Side-chain preferences of a minibinder against an ArsR-family regulator

A helical methionine lay at the center of the site on this target, an ArsR-family DNA-binding transcriptional regulator from Alphaproteobacteria. An 80-residue minibinder covered it with its first and third helices.

Target sequence: MTKPISTRICRSVGEASEFMKLIGNANRLAIVCYLMETEASVAALETQLGIVQPTLSQQLTELREAGVIAGRREGKTIVYRVNDPRVEELVHTLRGLFSGLDDVTGRAAMRTVPVDEMMFD

Starting binder: MSLDALNFWKAFLRGLRDRLREVAPEDYEELKDDINDVIDADPGEDDDPKINLLLAQILILLLAAFRALIEAERRAAENQ

That methionine, Met20, met binder residues Trp9, Leu55, Ile58 and Leu59. Nearby, target Lys21 offered hydrogen bonds, while target Leu97 and Phe98 provided further nonpolar surface. Every structure and every effect on binding described here came from computation, not experiment. Throughout, substituted residues belong to the binder and the residues they touch belong to the target.

Ile70Arg changed a helix 3 residue of the starting design that grazed Gly96. It was flagged as a possible affinity gain in the model and became the current lead. The arginine made no lasting contact and the binder shifted, so the contacts did not explain the gain.

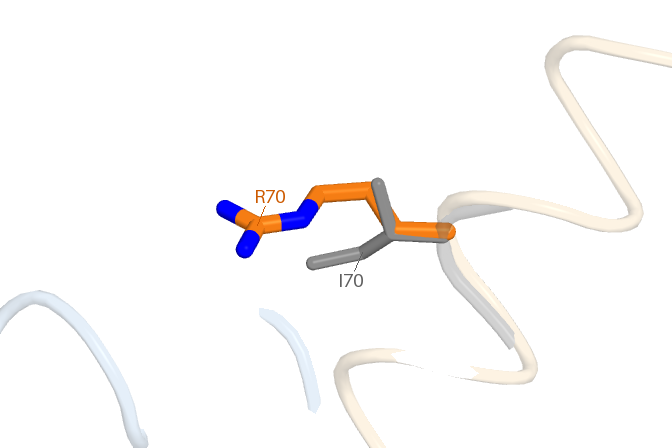
Ile70Arg, with the old binder laid onto the new pose, the old side chain gray and the new one orange; target residues, blue in close-ups, are too distant to appear. The close-ups each come from a single predicted structure, whose polar contacts are dashed; only those that persist from model to model count as bonds in the text.

Met1Ser+Ile60Glu+Phe66Ser altered the free N-terminus and two helix 3 residues, of which only Phe66 touched the target, at Thr93, Gly96 and Leu97. The prediction was much stronger binding, and all three were carried forward. The binder moved again, with Ser66 against Thr93 and Glu60 brushing Ile5, Ser6 and Thr7. Removing the bulky ring may have let the helix settle, though no substitution was tested alone.

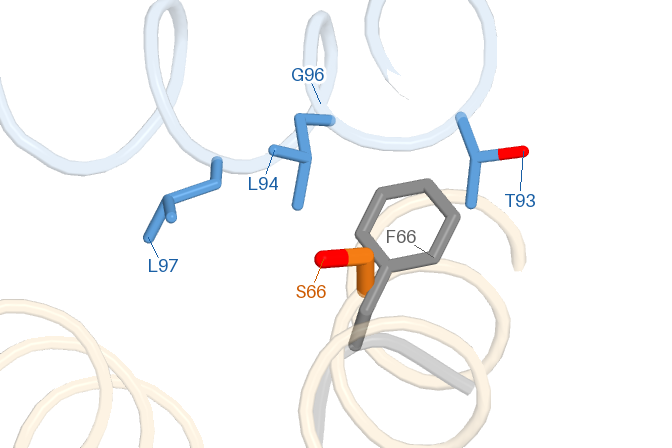
Phe66Ser with target Thr93, Leu94, Gly96 and Leu97.

Leu53Asp replaced a helix 3 leucine at the fringe of Val13. It was predicted to be neutral for binding and was not kept. The aspartate stayed equally peripheral, which probably made its charge tolerable.

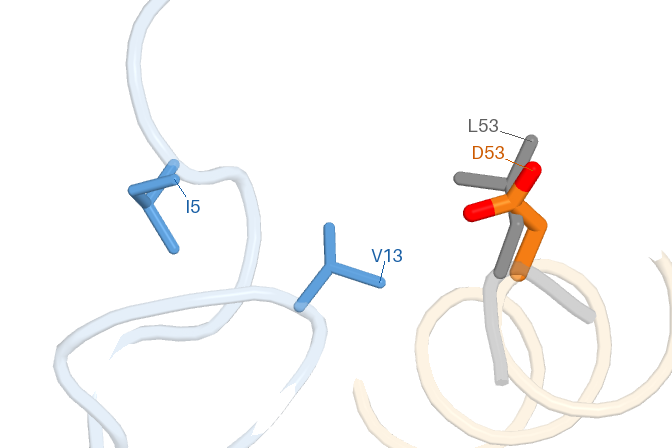
Leu53Asp with target Ile5 and Val13.

Leu59Phe+Glu60Gln+Leu62Asp fell in helix 3, where Leu59 nestled among Ile9, Ala16, Phe19 and Met20, Glu60 skimmed the target's N-terminal stretch, and Leu62 grazed Met20. Engineered into the current lead, the set greatly loosened predicted binding. Phe59 traded Ala16 and Phe19 for Ser6 and Cys10, and Asp62 lay near Met20, Leu94 and Leu97. An oversized ring or a carboxylate in nonpolar surroundings could have been responsible.

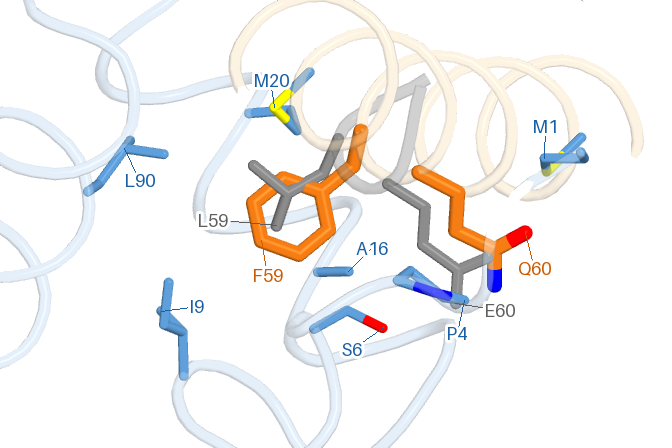
Leu59Phe+Glu60Gln with target Pro4, Ser6, Ile9, Ala16 and Met20.

Leu55Glu charged a helix 3 position lying across Ser17, Met20 and Lys21. Swapped into the current lead, it hardly altered computed binding and was set aside. Glutamate kept that packing, hydrogen-bonded to Ser17 and formed a salt bridge with Lys21, but binder Ser2 lost its hold on that lysine. The gains and losses may have cancelled.

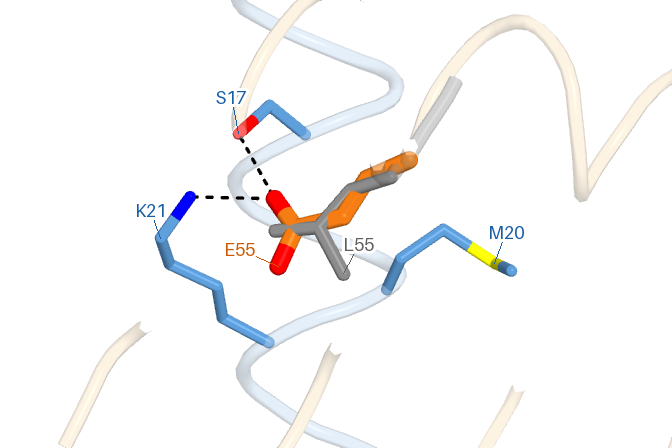
Leu55Glu with target Ser17, Met20 and Lys21.

Gly15Tyr+Ala56Ser+Leu59Ile involved a contact-free glycine in helix 1, a helix 3 alanine on Val13 and the leucine between Ile9 and Met20. The model flagged an affinity loss. Tyr15 hydrogen-bonded to Ser99 and the Gly100 backbone, and Ser56 stayed on Val13, but Ile59 lost Ile9 and Ala16. A side chain branched close to the backbone may have fitted that pocket poorly.

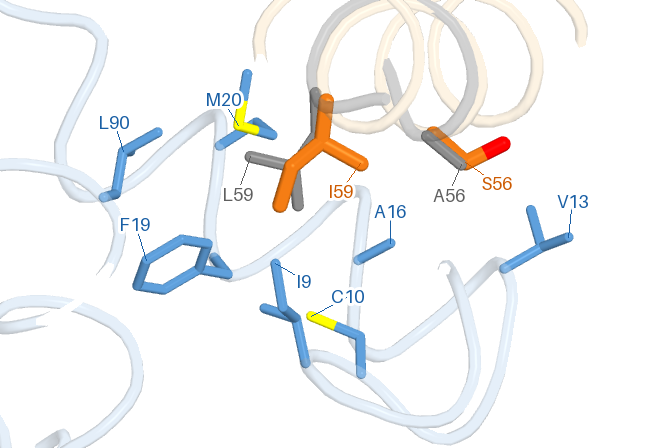
Ala56Ser+Leu59Ile with target Ile9, Val13, Ala16, Phe19 and Met20.

In Trp9Tyr+Asn52Asp+Glu60Met, the helix 1 tryptophan had covered Met20, Ile23 and Gly24 and hydrogen-bonded to the Met20 backbone. In helix 3, Asn52 had touched Ser17 and Lys21, and Glu60 was peripheral. Binding was expected to weaken. Tyr9 kept the backbone bond and added one to Gly24 but lost Ile23, while Asp52 paired with Lys21 and Met60 reached Pro4. The smaller ring plausibly filled the site less well.

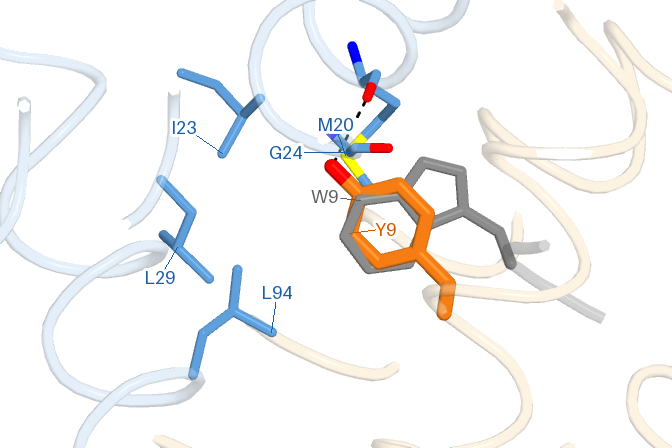
Trp9Tyr with target Met20, Ile23 and Gly24.

Trp9Val+Phe12Tyr+Arg67Lys replaced the same tryptophan, a helix 1 ring on Phe98 and a helix 3 arginine salt-bridged to Glu89. The combination was computed to be highly unfavorable for binding. Val9 retained only packing against Met20, and Lys67 lost the salt bridge, although Tyr12 added Leu29 and Leu101. Loss of the indole and its hydrogen bond seemed the likeliest cause, but was not isolated.

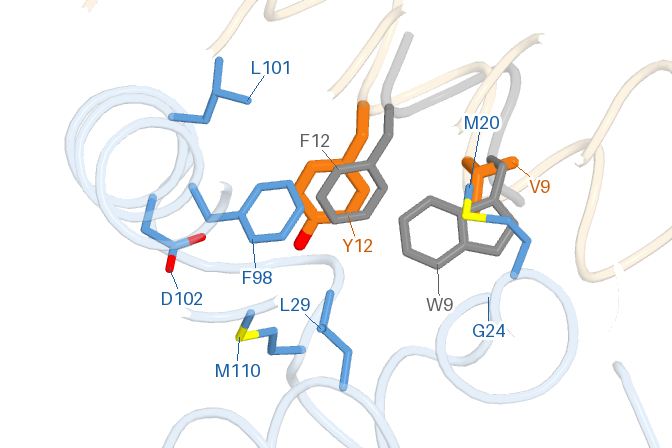
Trp9Val+Phe12Tyr with target Met20, Gly24, Leu29, Phe98 and Leu101.

Asn52Asp+Leu63Lys+Ser66Ala ran along helix 3, where Asn52 hydrogen-bonded to Lys21, Leu63 touched Ile9 and Thr93, and Ser66 touched Thr93. Built into the current lead, it preserved predicted binding and was not adopted. Asp52 bonded to Ser17 and salt-bridged to Lys21, Lys63 lost Thr93, and Ala66 added Leu97, suggesting small offsetting effects.

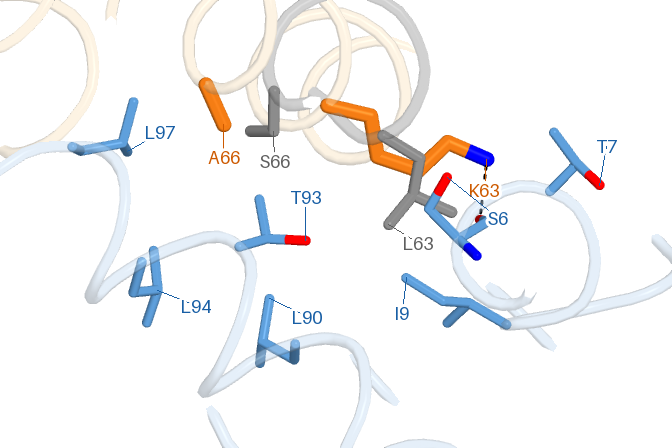
Leu63Lys+Ser66Ala with target Ile9, Thr93 and Leu97.

Phe8Glu+Leu16Val+Leu62Lys removed a helix 1 ring spanning Gly24, Asn25, Ala26 and Leu29, shortened a helix 1 leucine on Leu97, and charged a position beside Met20. It drew a flag for a large predicted affinity loss. The binder could no longer be placed reliably, so no new contacts could be read. Putting charges at two nonpolar positions was a plausible cause.

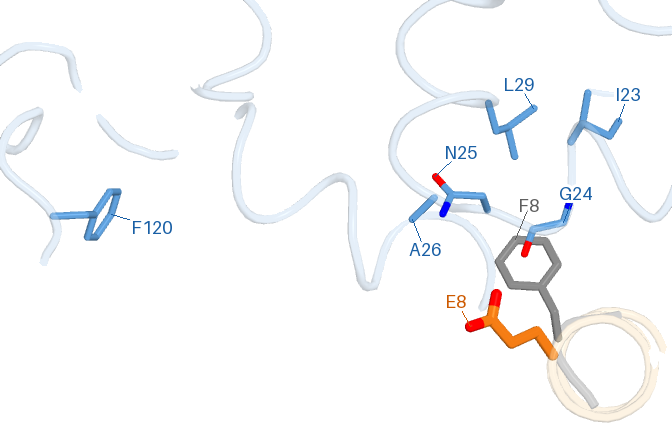
Phe8Glu with target Gly24, Asn25, Ala26 and Leu29.

Leu16Gln+Leu59Ile+Ala64Met changed the leucine on Leu97, the leucine between Ile9 and Met20, and a helix 3 alanine clear of the target. The model's estimate was weaker binding. In a shifted pose, Gln16 and Met64 had no stable partners, and Ile59 touched only Met20 and Leu90. This again suggested a poor fit for isoleucine, though the other substitutions may have contributed.

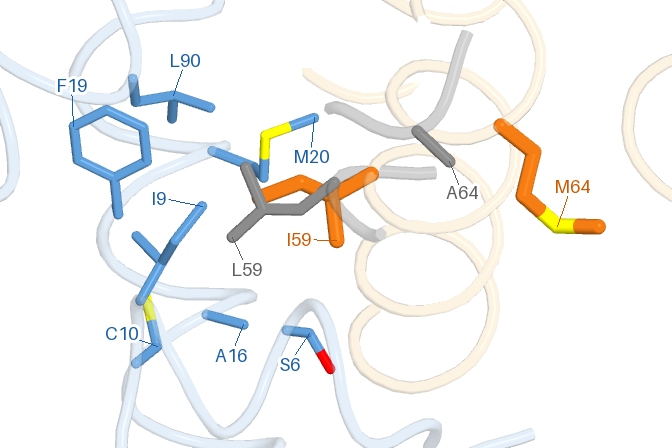
Leu59Ile+Ala64Met with target Ile9, Ala16, Phe19, Met20 and Leu90.

Phe8His+Trp9Ser+Asn52Phe replaced both rings around target Gly24 and the asparagine bonded to Lys21. It was predicted to be strongly unfavorable for binding. No dependable pose emerged, presumably because aromatic packing and hydrogen bonds were given up together.

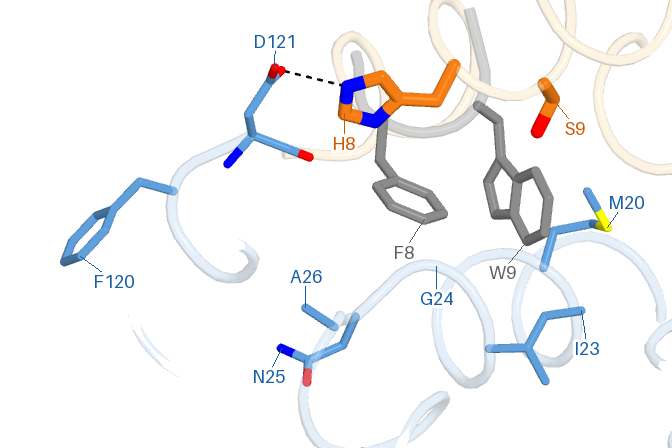
Phe8His+Trp9Ser with target Met20, Ile23, Gly24, Asn25 and Ala26.

Leu16Gly+Leu63Met+Leu69Val exchanged three leucines: the first on Leu97, the second on Ile9 and Thr93, and the third unengaged in helix 3. Engineered into the current lead, the set tightened modelled binding and was carried forward. The binder repositioned, with Gly16 grazing Leu97 and Phe98, Met63 keeping both partners and Val69 meeting Leu97. Binder Trp9 also reached Leu90 and Leu94, and binder Arg19 hydrogen-bonded to the Leu97 backbone. Smaller side chains around target Leu97 may have allowed closer seating, but the credit belonged to the set.

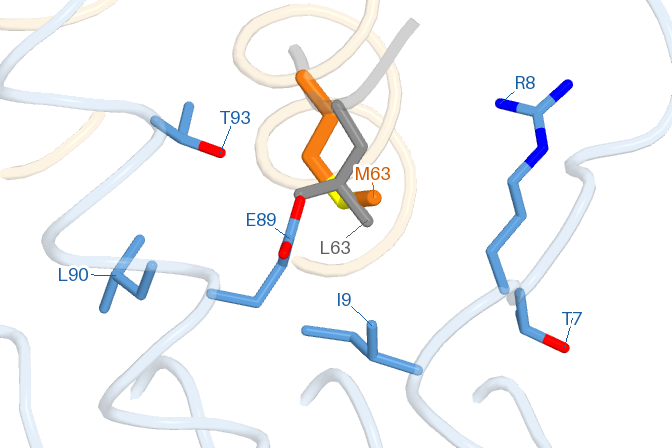
Leu63Met with target Ile9, Glu89, Leu90 and Thr93.

Ala5Ser+Leu53Asp+Ser66Ala covered a helix 1 alanine on Lys21, the leucine near Val13, and a serine that now touched Leu97 and bonded to the Thr93 backbone. Swapped into the new lead, it left predicted binding about level and was dropped. Packing at these positions persisted, but the serine's hydrogen bond disappeared and binder Arg70 lost contacts it had acquired with His92 and Gly96. Those contacts apparently added little.

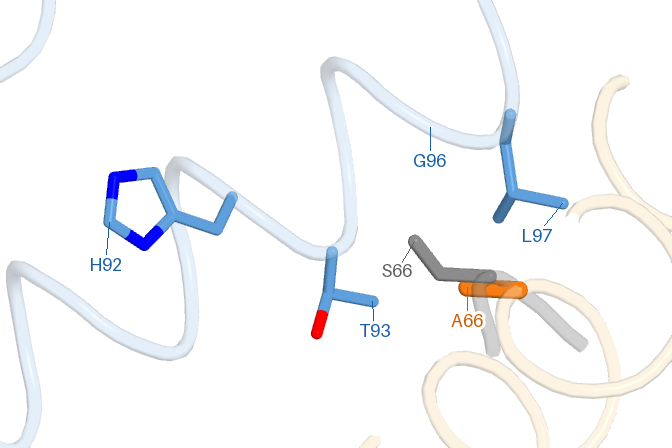
Ser66Ala with target His92, Thr93, Gly96 and Leu97.

In Ala11Leu+Phe12His+Leu59Ala, the helix 1 alanine had been free, Phe12 had lain among Leu29, Leu94, Phe98 and Met110, and Leu59 had touched Ile9 and Met20. The model flagged little change in affinity, and the current lead stood. His12 made only glancing contacts and Ala59 kept just Met20, while Leu11 found Pro114 and binder Glu73 bonded to Ser99. The additions may have offset the lost packing.

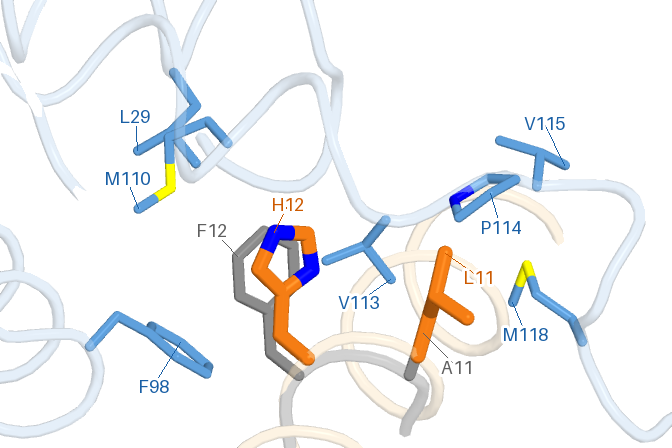
Ala11Leu+Phe12His with target Leu29, Phe98, Met110 and Pro114.

Phe12Ile+Gly44Pro+Arg67Lys changed that same ring, a loop glycine away from the target, and an arginine that by now had no steady partner. Binding was expected to stay about the same, and the variant was not retained. Ile12 touched only Phe98 and the other two stayed unengaged, suggesting that the ring's wider reach was dispensable.

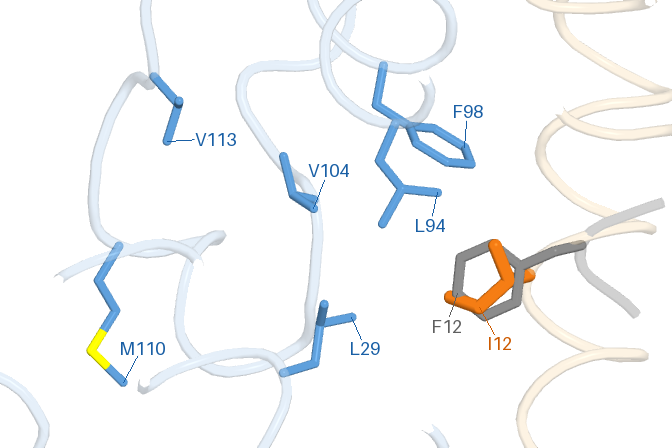
Phe12Ile with target Leu29, Leu94, Phe98, Val104 and Met110.

Phe12Ile alone again removed the ring from among Leu29, Leu94, Phe98 and Met110. It was computed to be neutral for binding, and phenylalanine stayed. Isoleucine held only Phe98, which appeared to suffice without help from the other substitutions.

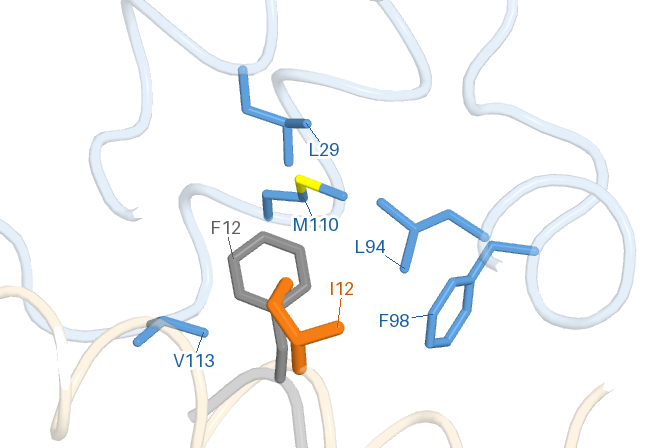
Phe12Ile with target Leu29, Leu94, Phe98 and Met110.

Leu55Ile reshaped the side chain across Ser17, Met20 and Lys21. Built into the current lead, it preserved modelled binding and was not kept. Isoleucine touched the same residues, as glutamate had, so this position seemed permissive about both shape and charge.

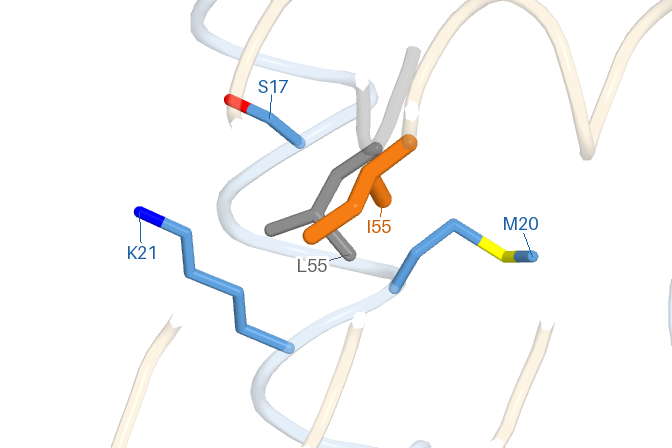
Leu55Ile with target Ser17, Met20 and Lys21.

Gly15Ala+Asp34Arg+Arg70Val altered a glycine skimming Phe98, a helix 2 aspartate off the interface, and the arginine that hydrogen-bonded to His92 and rested on Gly96. Swapped into the current lead, it did not appreciably alter predicted binding and was left out. Ala15 settled against Phe98, Arg34 stayed free, and Val70 kept only Gly96. The bonds to His92 were probably minor, or were balanced by the new packing.

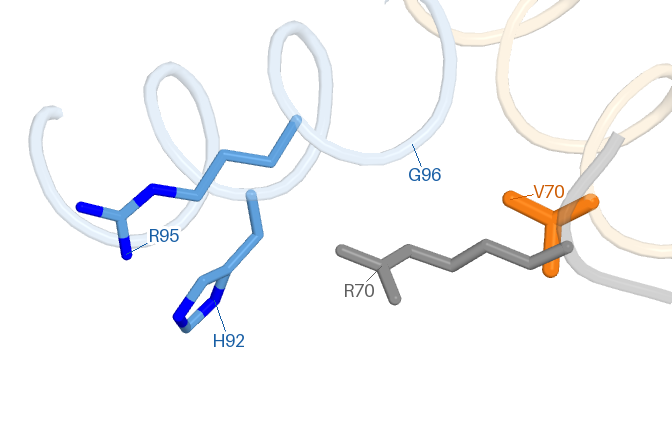
Arg70Val with target His92, Arg95 and Gly96.

The best design overall carried Met1Ser+Leu16Gly+Ile60Glu+Leu63Met+Phe66Ser+Leu69Val+Ile70Arg. It had a confidently modelled interface and was predicted to bind far better than the start.

Final binder: SSLDALNFWKAFLRGGRDRLREVAPEDYEELKDDINDVIDADPGEDDDPKINLLLAQILELLMAASRAVREAERRAAENQ

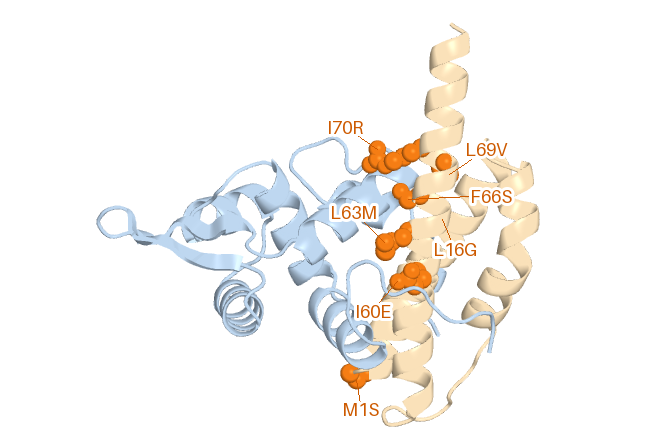
The whole final complex, with the target pale blue, the binder pale orange and side chains that differ from the start as orange spheres.

The predictions favored large aromatics on binder helix 1: Phe8 over target Gly24, Asn25, Ala26 and Leu29, and Trp9 against target Met20 and Ile23, with a hydrogen bond to the Met20 backbone. Every variant that replaced either fared worse, though always alongside other substitutions. On helix 3, they favored keeping Ile58 and Leu59 on target Met20, a polar Asn52 or Asp52 beside target Ser17 and Lys21, and a flexible chain such as Met63 between target Ile9 and Thr93. Around target Thr93 and Leu97 they favored modest side chains, with Gly16, Ser66 and Val69 all arriving in improved combinations, and alanine also serving at 66.

Binder positions 12, 53, 55 and 70 tolerated change, and extra hydrogen bonds or salt bridges did not reliably improve predicted binding. The combined variants argued against shrinking the rings at 8 and 9, placing a charge at 62, or putting phenylalanine or isoleucine at 59, where alanine was tolerated in one combination.